# Side-chain substitutions in a nanobody against a DUF5678 protein

The target is a DUF5678 domain-containing protein from Streptosporangiales.

Target sequence: MTSELAERKRALELLRTAFPDYRIVFSKGRWVAVSAGSPPEVFFAESPSRLCGQLFQAQLRAGGTVVPFRRAVPPRDGTAEAAP

Starting nanobody, numbered sequentially along its chain: QVQLVESGGGLVQAGGSLRLSCAASGRTDGIILMGWFRQAPGKEREFVAAIFLLTDNTYYADSVKGRFTISRDNAKNTVYLQMNSLKPEDTAVYYCAAISPGGSRLRLTTANYWGQGTQVTVSS

Structure prediction before any mutation:
Amino acid sequence: MTSELAERKRALELLRTAFPDYRIVFSKGRWVAVSAGSPPEVFFAESPSRLCGQLFQAQLRAGGTVVPFRRAVPPRDGTAEAAP
Amino acid sequence: QVQLVESGGGLVQAGGSLRLSCAASGRTDGIILMGWFRQAPGKEREFVAAIFLLTDNTYYADSVKGRFTISRDNAKNTVYLQMNSLKPEDTAVYYCAAISPGGSRLRLTTANYWGQGTQVTVSS
């Protein structure tokens, strides 16, 4: 088994575990993730690192609860917003 | 609920180094991925680095690969970002983030957490 194939398998396992709402594949030299939904959101990446960053960012935008440290002004309910 | 607190930001000259810390507290037993994002003025927030807490596997944005190292303390729910060879382009607010794949009952939802950010300023 080639080192590249082993690294690909490990990356698929890691990404699928962290992002279970996505179907994640490596196909024709590309990393691809497809969300559940209508319409589905599709991500393409040249590397598993890049795909990880895209999915991490998408998850955080989509519905993360912002729980700031006590000395920060919290965002308003109903909209998740980046900290200042 | 999980709280993330960043520290270690500051002002540093180009070529210098800083180490950021992110302490996670509360119900942290479900967190499987932690990482760093950054946002420079007038730009969108971008991914910097991530670490998988069960395996210590790491991923980096291309722009920081070879210069930044993400790591963690096994005894504490603390993640670090060692930033070396800093450039003015690294100037940003750095945010810690965490993903738990959700304790939903039969649902594939993910609980997501952000810290409030720490400023890093790199002068030329």

All complexes here are computer models, and every binding outcome is a prediction drawn from them rather than a measurement.

## Y59F/P101M

The binder's Y59, in CDR2, rests against target P48, S49 and C52, while its P101, in CDR3, meets target P20. What happens when Y59F/P101M removes the hydroxyl and trades the proline for a flexible chain?

Result: Predicted binding is reduced, and the starting design remains the running best. The binder moves, and F59 keeps target S49 and C52 but exchanges P48 for L15. M101 only grazes target T17 and P20. Binder T110 gains a hydrogen bond to target Q59, while binder I32 loses target T17. Either substitution could be responsible.

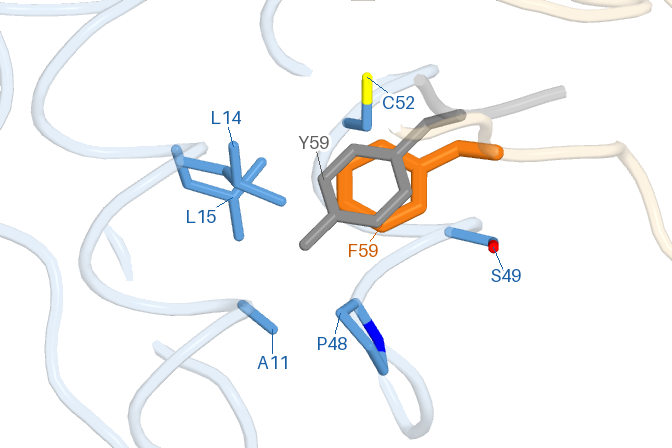
Y59F near target L15, P48, S49 and C52, with the old side chain gray, the new one orange and target residues blue. Dashes in these pictures mark polar contacts in a single prediction; only those that persist from model to model count as bonds in the text.

## F52L/Y59K

In CDR2, F52 contacts target L14, A18 and C52, and Y59 covers the adjoining patch. Can leucine and lysine stand in for both rings in F52L/Y59K?

Result: Predicted binding is much weaker, and no reliable placement of the binder emerges. Losing two broad rings and adding a charge probably suits this largely nonpolar surface poorly.

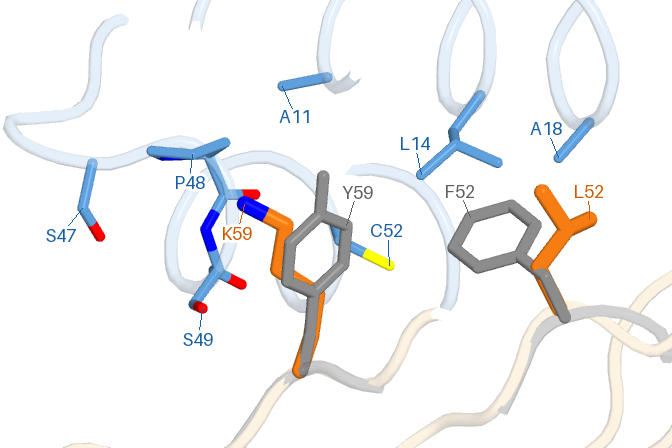
F52L/Y59K overlaid on the earlier pose, with target L14, A18, P48, S49 and C52.

## L33F/T110Y

L33 in CDR1 lies against target F19 and F56, and T110 in CDR3 against target Q59. How does L33F/T110Y fare with an aromatic ring at each site?

Result: This candidate is expected to be a far weaker binder. Its modelled position is uncertain, so crowding by one or both rings is only a possible explanation.

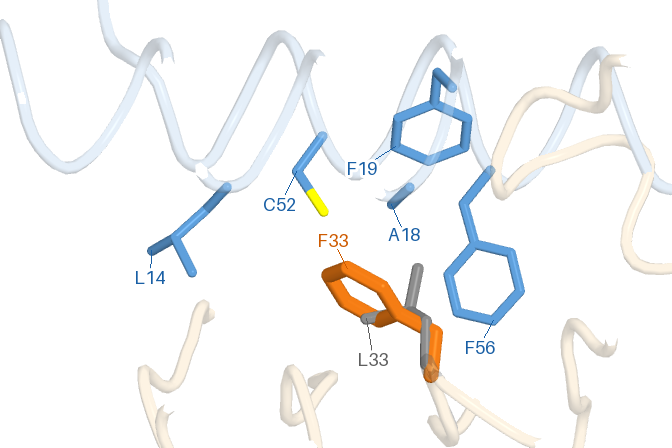
L33F overlaid on the earlier pose, near target F19 and F56.

## T110S/Y113K

Besides T110 on target Q59, CDR3 carries Y113, which brushes target L60 and T65. What follows from T110S/Y113K, which removes a methyl group and replaces a ring with a charged chain?

Result: Predicted binding is improved, and this candidate becomes the running best. The binder settles differently, neither new residue holds a persistent contact, and binder N112 loses its hydrogen bond and packing with target Q59. Those contacts appear dispensable, but their loss does not explain the gain.

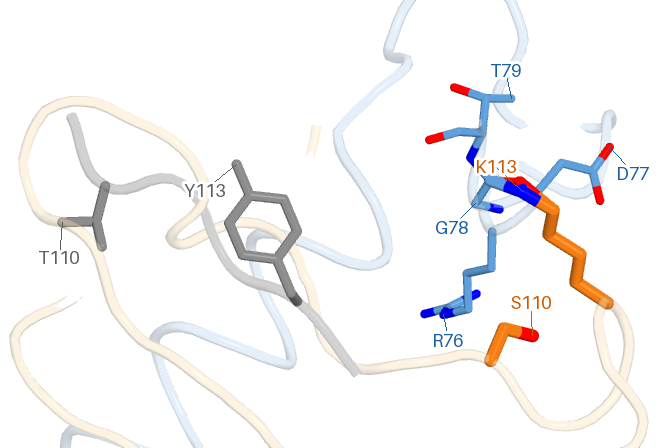
T110S/Y113K with the old binder overlaid on the new pose, near target R76, D77, G78 and T79.

## G35H

G35 in CDR1 makes only glancing contact with target F56. What does G35H do by placing a ring where there is no side chain?

Result: Predicted affinity is much lower, with no dependable model of the complex. Glycine probably leaves room for target F56, and histidine would intrude on that space.

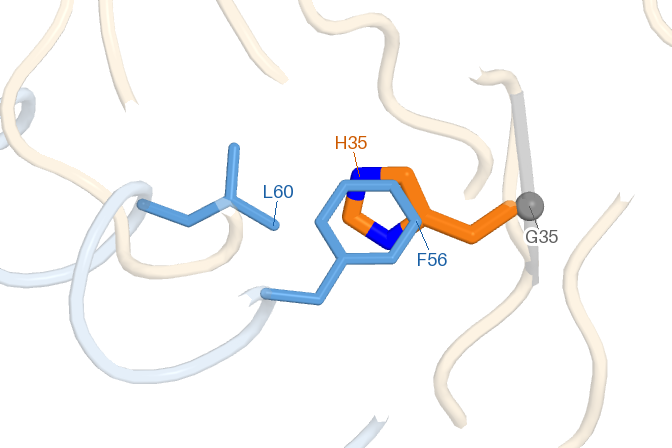
G35H overlaid on the earlier pose, beside target F56 and L60.

## G26H/Y59I

G26 in CDR1 has no regular partner on the target, whereas binder Y59 spans target P48, S49 and C52. How does the binder respond to G26H/Y59I?

Result: The pair is predicted to be very harmful, and the binder's location is unresolved. Branched isoleucine may cover the patch less well than flat tyrosine, though losing the glycine could also strain CDR1.

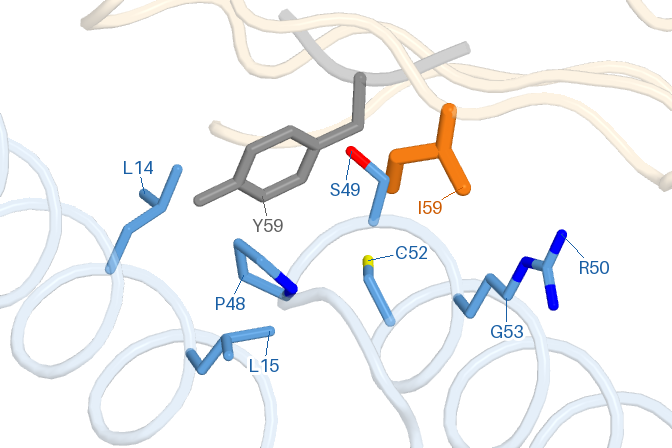
Y59I among target L14, L15, P48, S49 and C52.

## L106F

In the running best, L106 of CDR3 leans on target V66. Does the larger nonpolar side chain of L106F make a difference?

Result: Predicted binding is essentially unchanged, so the substitution is not kept. The binder adjusts its position and F106 finds no lasting partner, suggesting that the contact with target V66 contributes little.

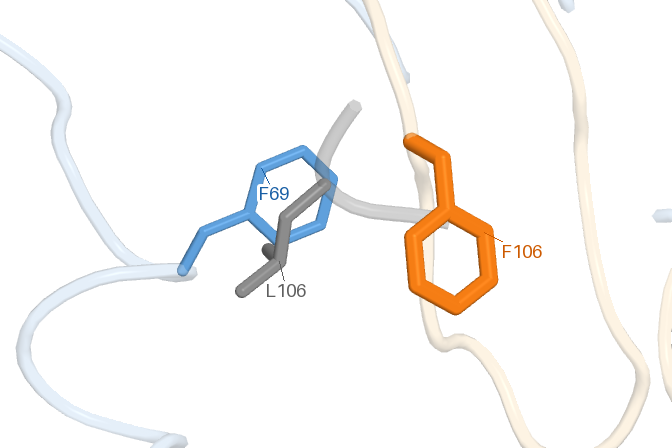
L106F with the old binder overlaid on the new pose, near target F69.

## A97D

A97, at the base of CDR3, sits against target F56 and L60. What does A97D do by putting a carboxylate there?

Result: Predicted binding is sharply reduced, and the model cannot place the binder with confidence. Aspartate would have to shed water between two hydrophobic side chains that cannot balance its charge, a likely cause.

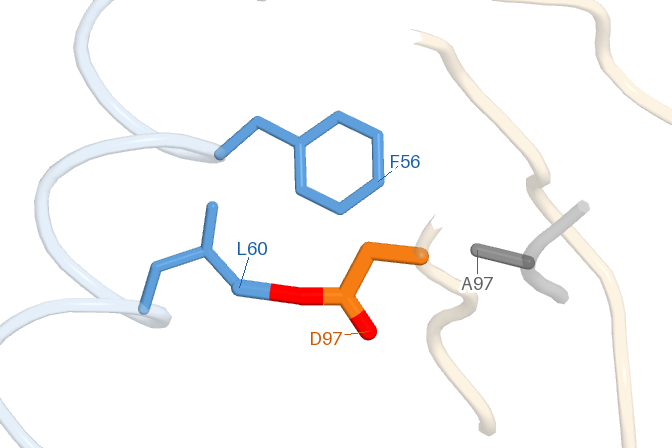
A97D beside target F56 and L60.

## A98Y

The next binder residue, A98, just reaches target F56. How does the much bulkier side chain of A98Y fare?

Result: The substitution is predicted to be harmless but brings no gain, and A98 stays. Y98 only skims target F56 and L60, so its ring probably lies mostly outside the interface.

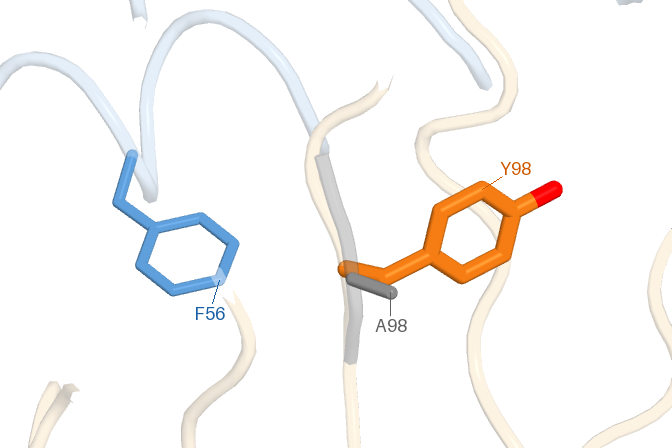
A98Y near target F56.

## L106T/T109S

Binder L106 contacts target V66, while T109, also in CDR3, has no consistent target contact. What comes of the smaller, polar side chains in L106T/T109S?

Result: Predicted affinity is higher, and both substitutions join the running best. T106 touches target V66 only lightly, and S109 remains without a partner. Polar residues may suit an exposed stretch of loop, but the contacts reveal neither the cause nor which substitution matters.

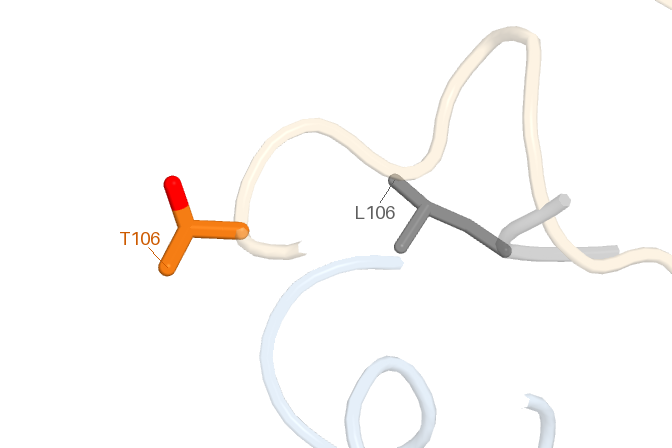
L106T with the old binder overlaid on the new pose and no target residue close enough to be drawn.

## I99P/G103A

In CDR3, I99 lies across target F56 and Q59, and G103 makes no sustained contact. What is the effect of restricting the backbone at both with I99P/G103A?

Result: Predicted binding is weaker, and the running best stands. In a somewhat displaced pose, P99 retains target F56 but loses Q59, while A103 grazes target T65. Proline's shorter reach or a stiffer loop could account for this.

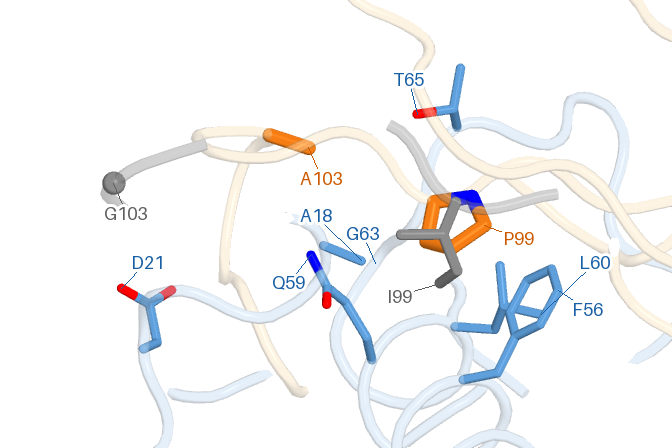
I99P/G103A near target F56, Q59, L60 and T65.

## R105W

R105 in CDR3 has a marginal contact with target D21. What happens when R105W exchanges its positive charge for a large ring system?

Result: The candidate is expected to be a much weaker binder, and it lacks a trustworthy pose. Arginine may complement the acidic D21, or tryptophan may disturb the loop; so faint a contact hardly explains the size of the loss.

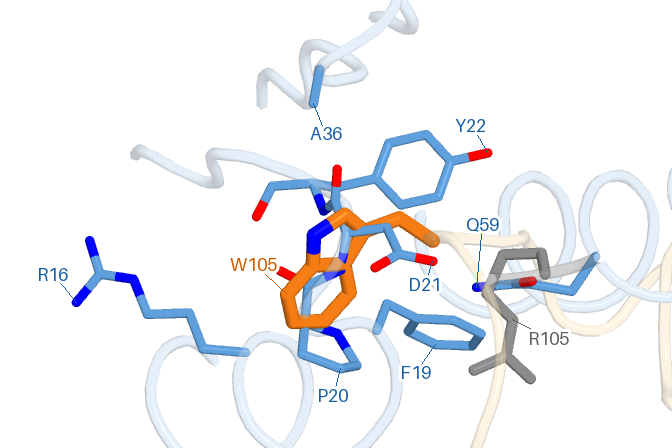
R105W overlaid on the earlier pose, near target P20, D21 and Y22.

## A98T/K113E

Binder A98 now brushes target F56 and L60, and binder K113 has no stable partner. What does A98T/K113E do by branching one side chain and reversing the charge of the other?

Result: Predicted affinity is far lower. The binder takes up a different pose, with neither new residue in steady contact. Since position 98 tolerates tyrosine, size alone is an unlikely cause; branching or the charge reversal may be at fault.

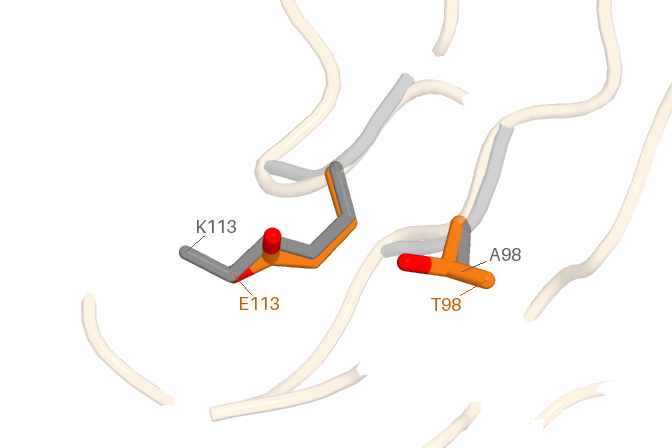
A98T/K113E with the old binder overlaid on the new pose and no target residue close enough to be drawn.

## L33N/G35S

In CDR1, L33 contacts target F19 and F56, with G35 at the edge of the latter. How do polar side chains fare here in L33N/G35S?

Result: Predicted binding is greatly reduced, and no convincing complex is found. Asparagine is probably a poor partner for two phenylalanines, and serine, like histidine, may take up space that glycine leaves open.

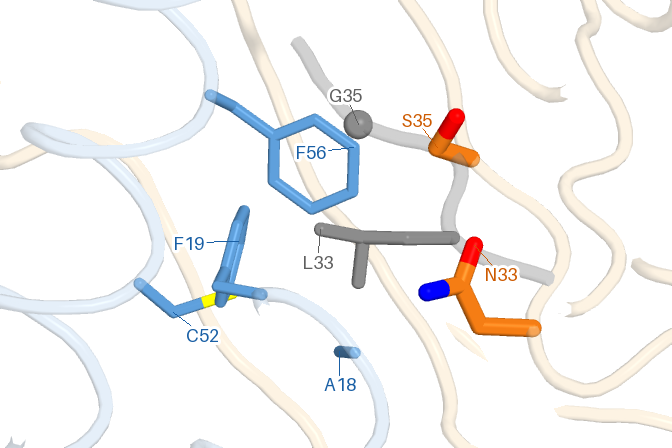
L33N/G35S beside target A18, F19, C52 and F56.

## G102R

G102 in CDR3 lightly touches target P20. What does the long, positively charged side chain of G102R bring?

Result: Predicted binding is stronger, making this candidate the running best. The binder repositions, yet R102 forms no persistent contact. A change in loop shape or a loose attraction to acidic target residues is conceivable, but the contacts establish neither.

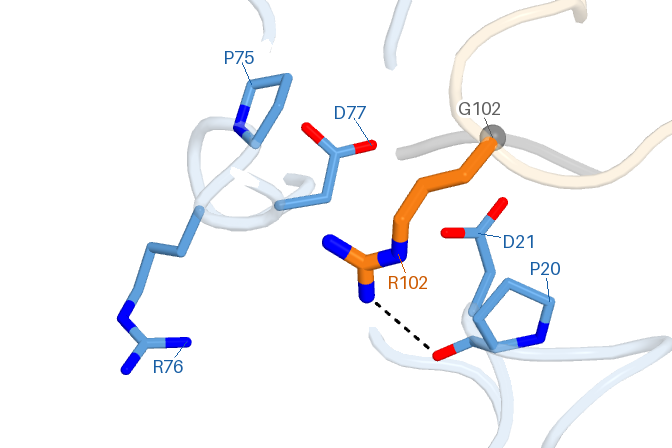
G102R with the old binder overlaid on the new pose, near target P20, D21, R76 and D77.

## F52Y

Binder F52 nestles among target L14, A18 and C52. What does the single added hydroxyl of F52Y do?

Result: The substitution is predicted to be strongly harmful, and F52 stays. Y52 gains a hydrogen bond to the backbone of target L14 and keeps its contacts with L14 and A18, but loses target C52. The new bond apparently cannot repay the cost of fitting a polar group into this nonpolar site.

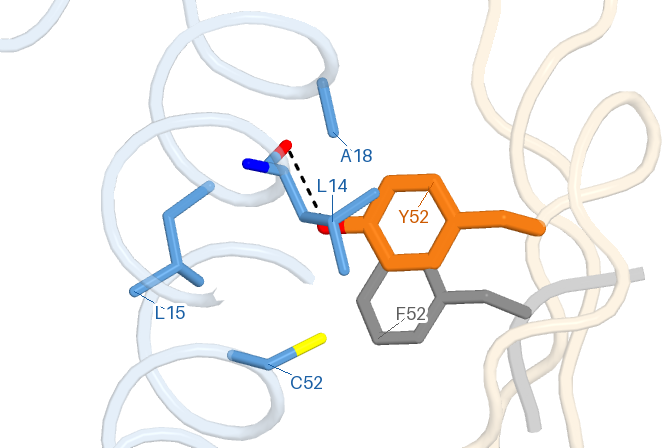
F52Y among target L14, L15, A18 and C52.

## What this target wants from a binder

The best design overall carries G102R/L106T/T109S/T110S/Y113K, all in CDR3. Its predicted binding is much stronger than the starting design's, and its interface is modelled with confidence.

Final sequence: QVQLVESGGGLVQAGGSLRLSCAASGRTDGIILMGWFRQAPGKEREFVAAIFLLTDNTYYADSVKGRFTISRDNAKNTVYLQMNSLKPEDTAVYYCAAISPRGSRTRLSSANKWGQGTQVTVSS

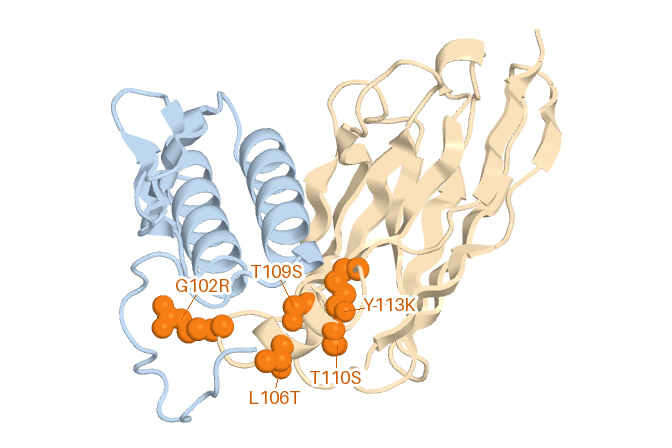
The final complex, with the target pale blue, the binder pale orange and the side chains that differ from the start as orange spheres.

The predictions favor a hydrophobic cradle for target F56, formed by binder L33, F37, F47, A50, A97 and I99, with binder F37, A97 and W114 also covering target L60. Within it they favor small residues at 35 and 97, glycine and alanine respectively. Aliphatic L33 and I99 are worth keeping, although both are tested only in paired substitutions.

On the adjoining surface, the predictions favor phenylalanine at binder position 52, against target L14, A18 and C52. They also support tyrosine at 59, against target P48, S49 and C52, again on paired evidence. Around the edge, binder I32 meets target T17 and A18, and binder P101 meets target P20. Binder R45 makes a backbone hydrogen bond to target Q57, and binder D62 forms a salt bridge with target R50; neither is tested by substitution.

Away from this core, the predictions favor small polar or positively charged residues in CDR3, including the original R105, although none of the retained substitutions makes a firm target contact. They argue against bulk at binder position 35, a negative charge at 97, a hydroxyl on the ring at 52 and tryptophan at 105.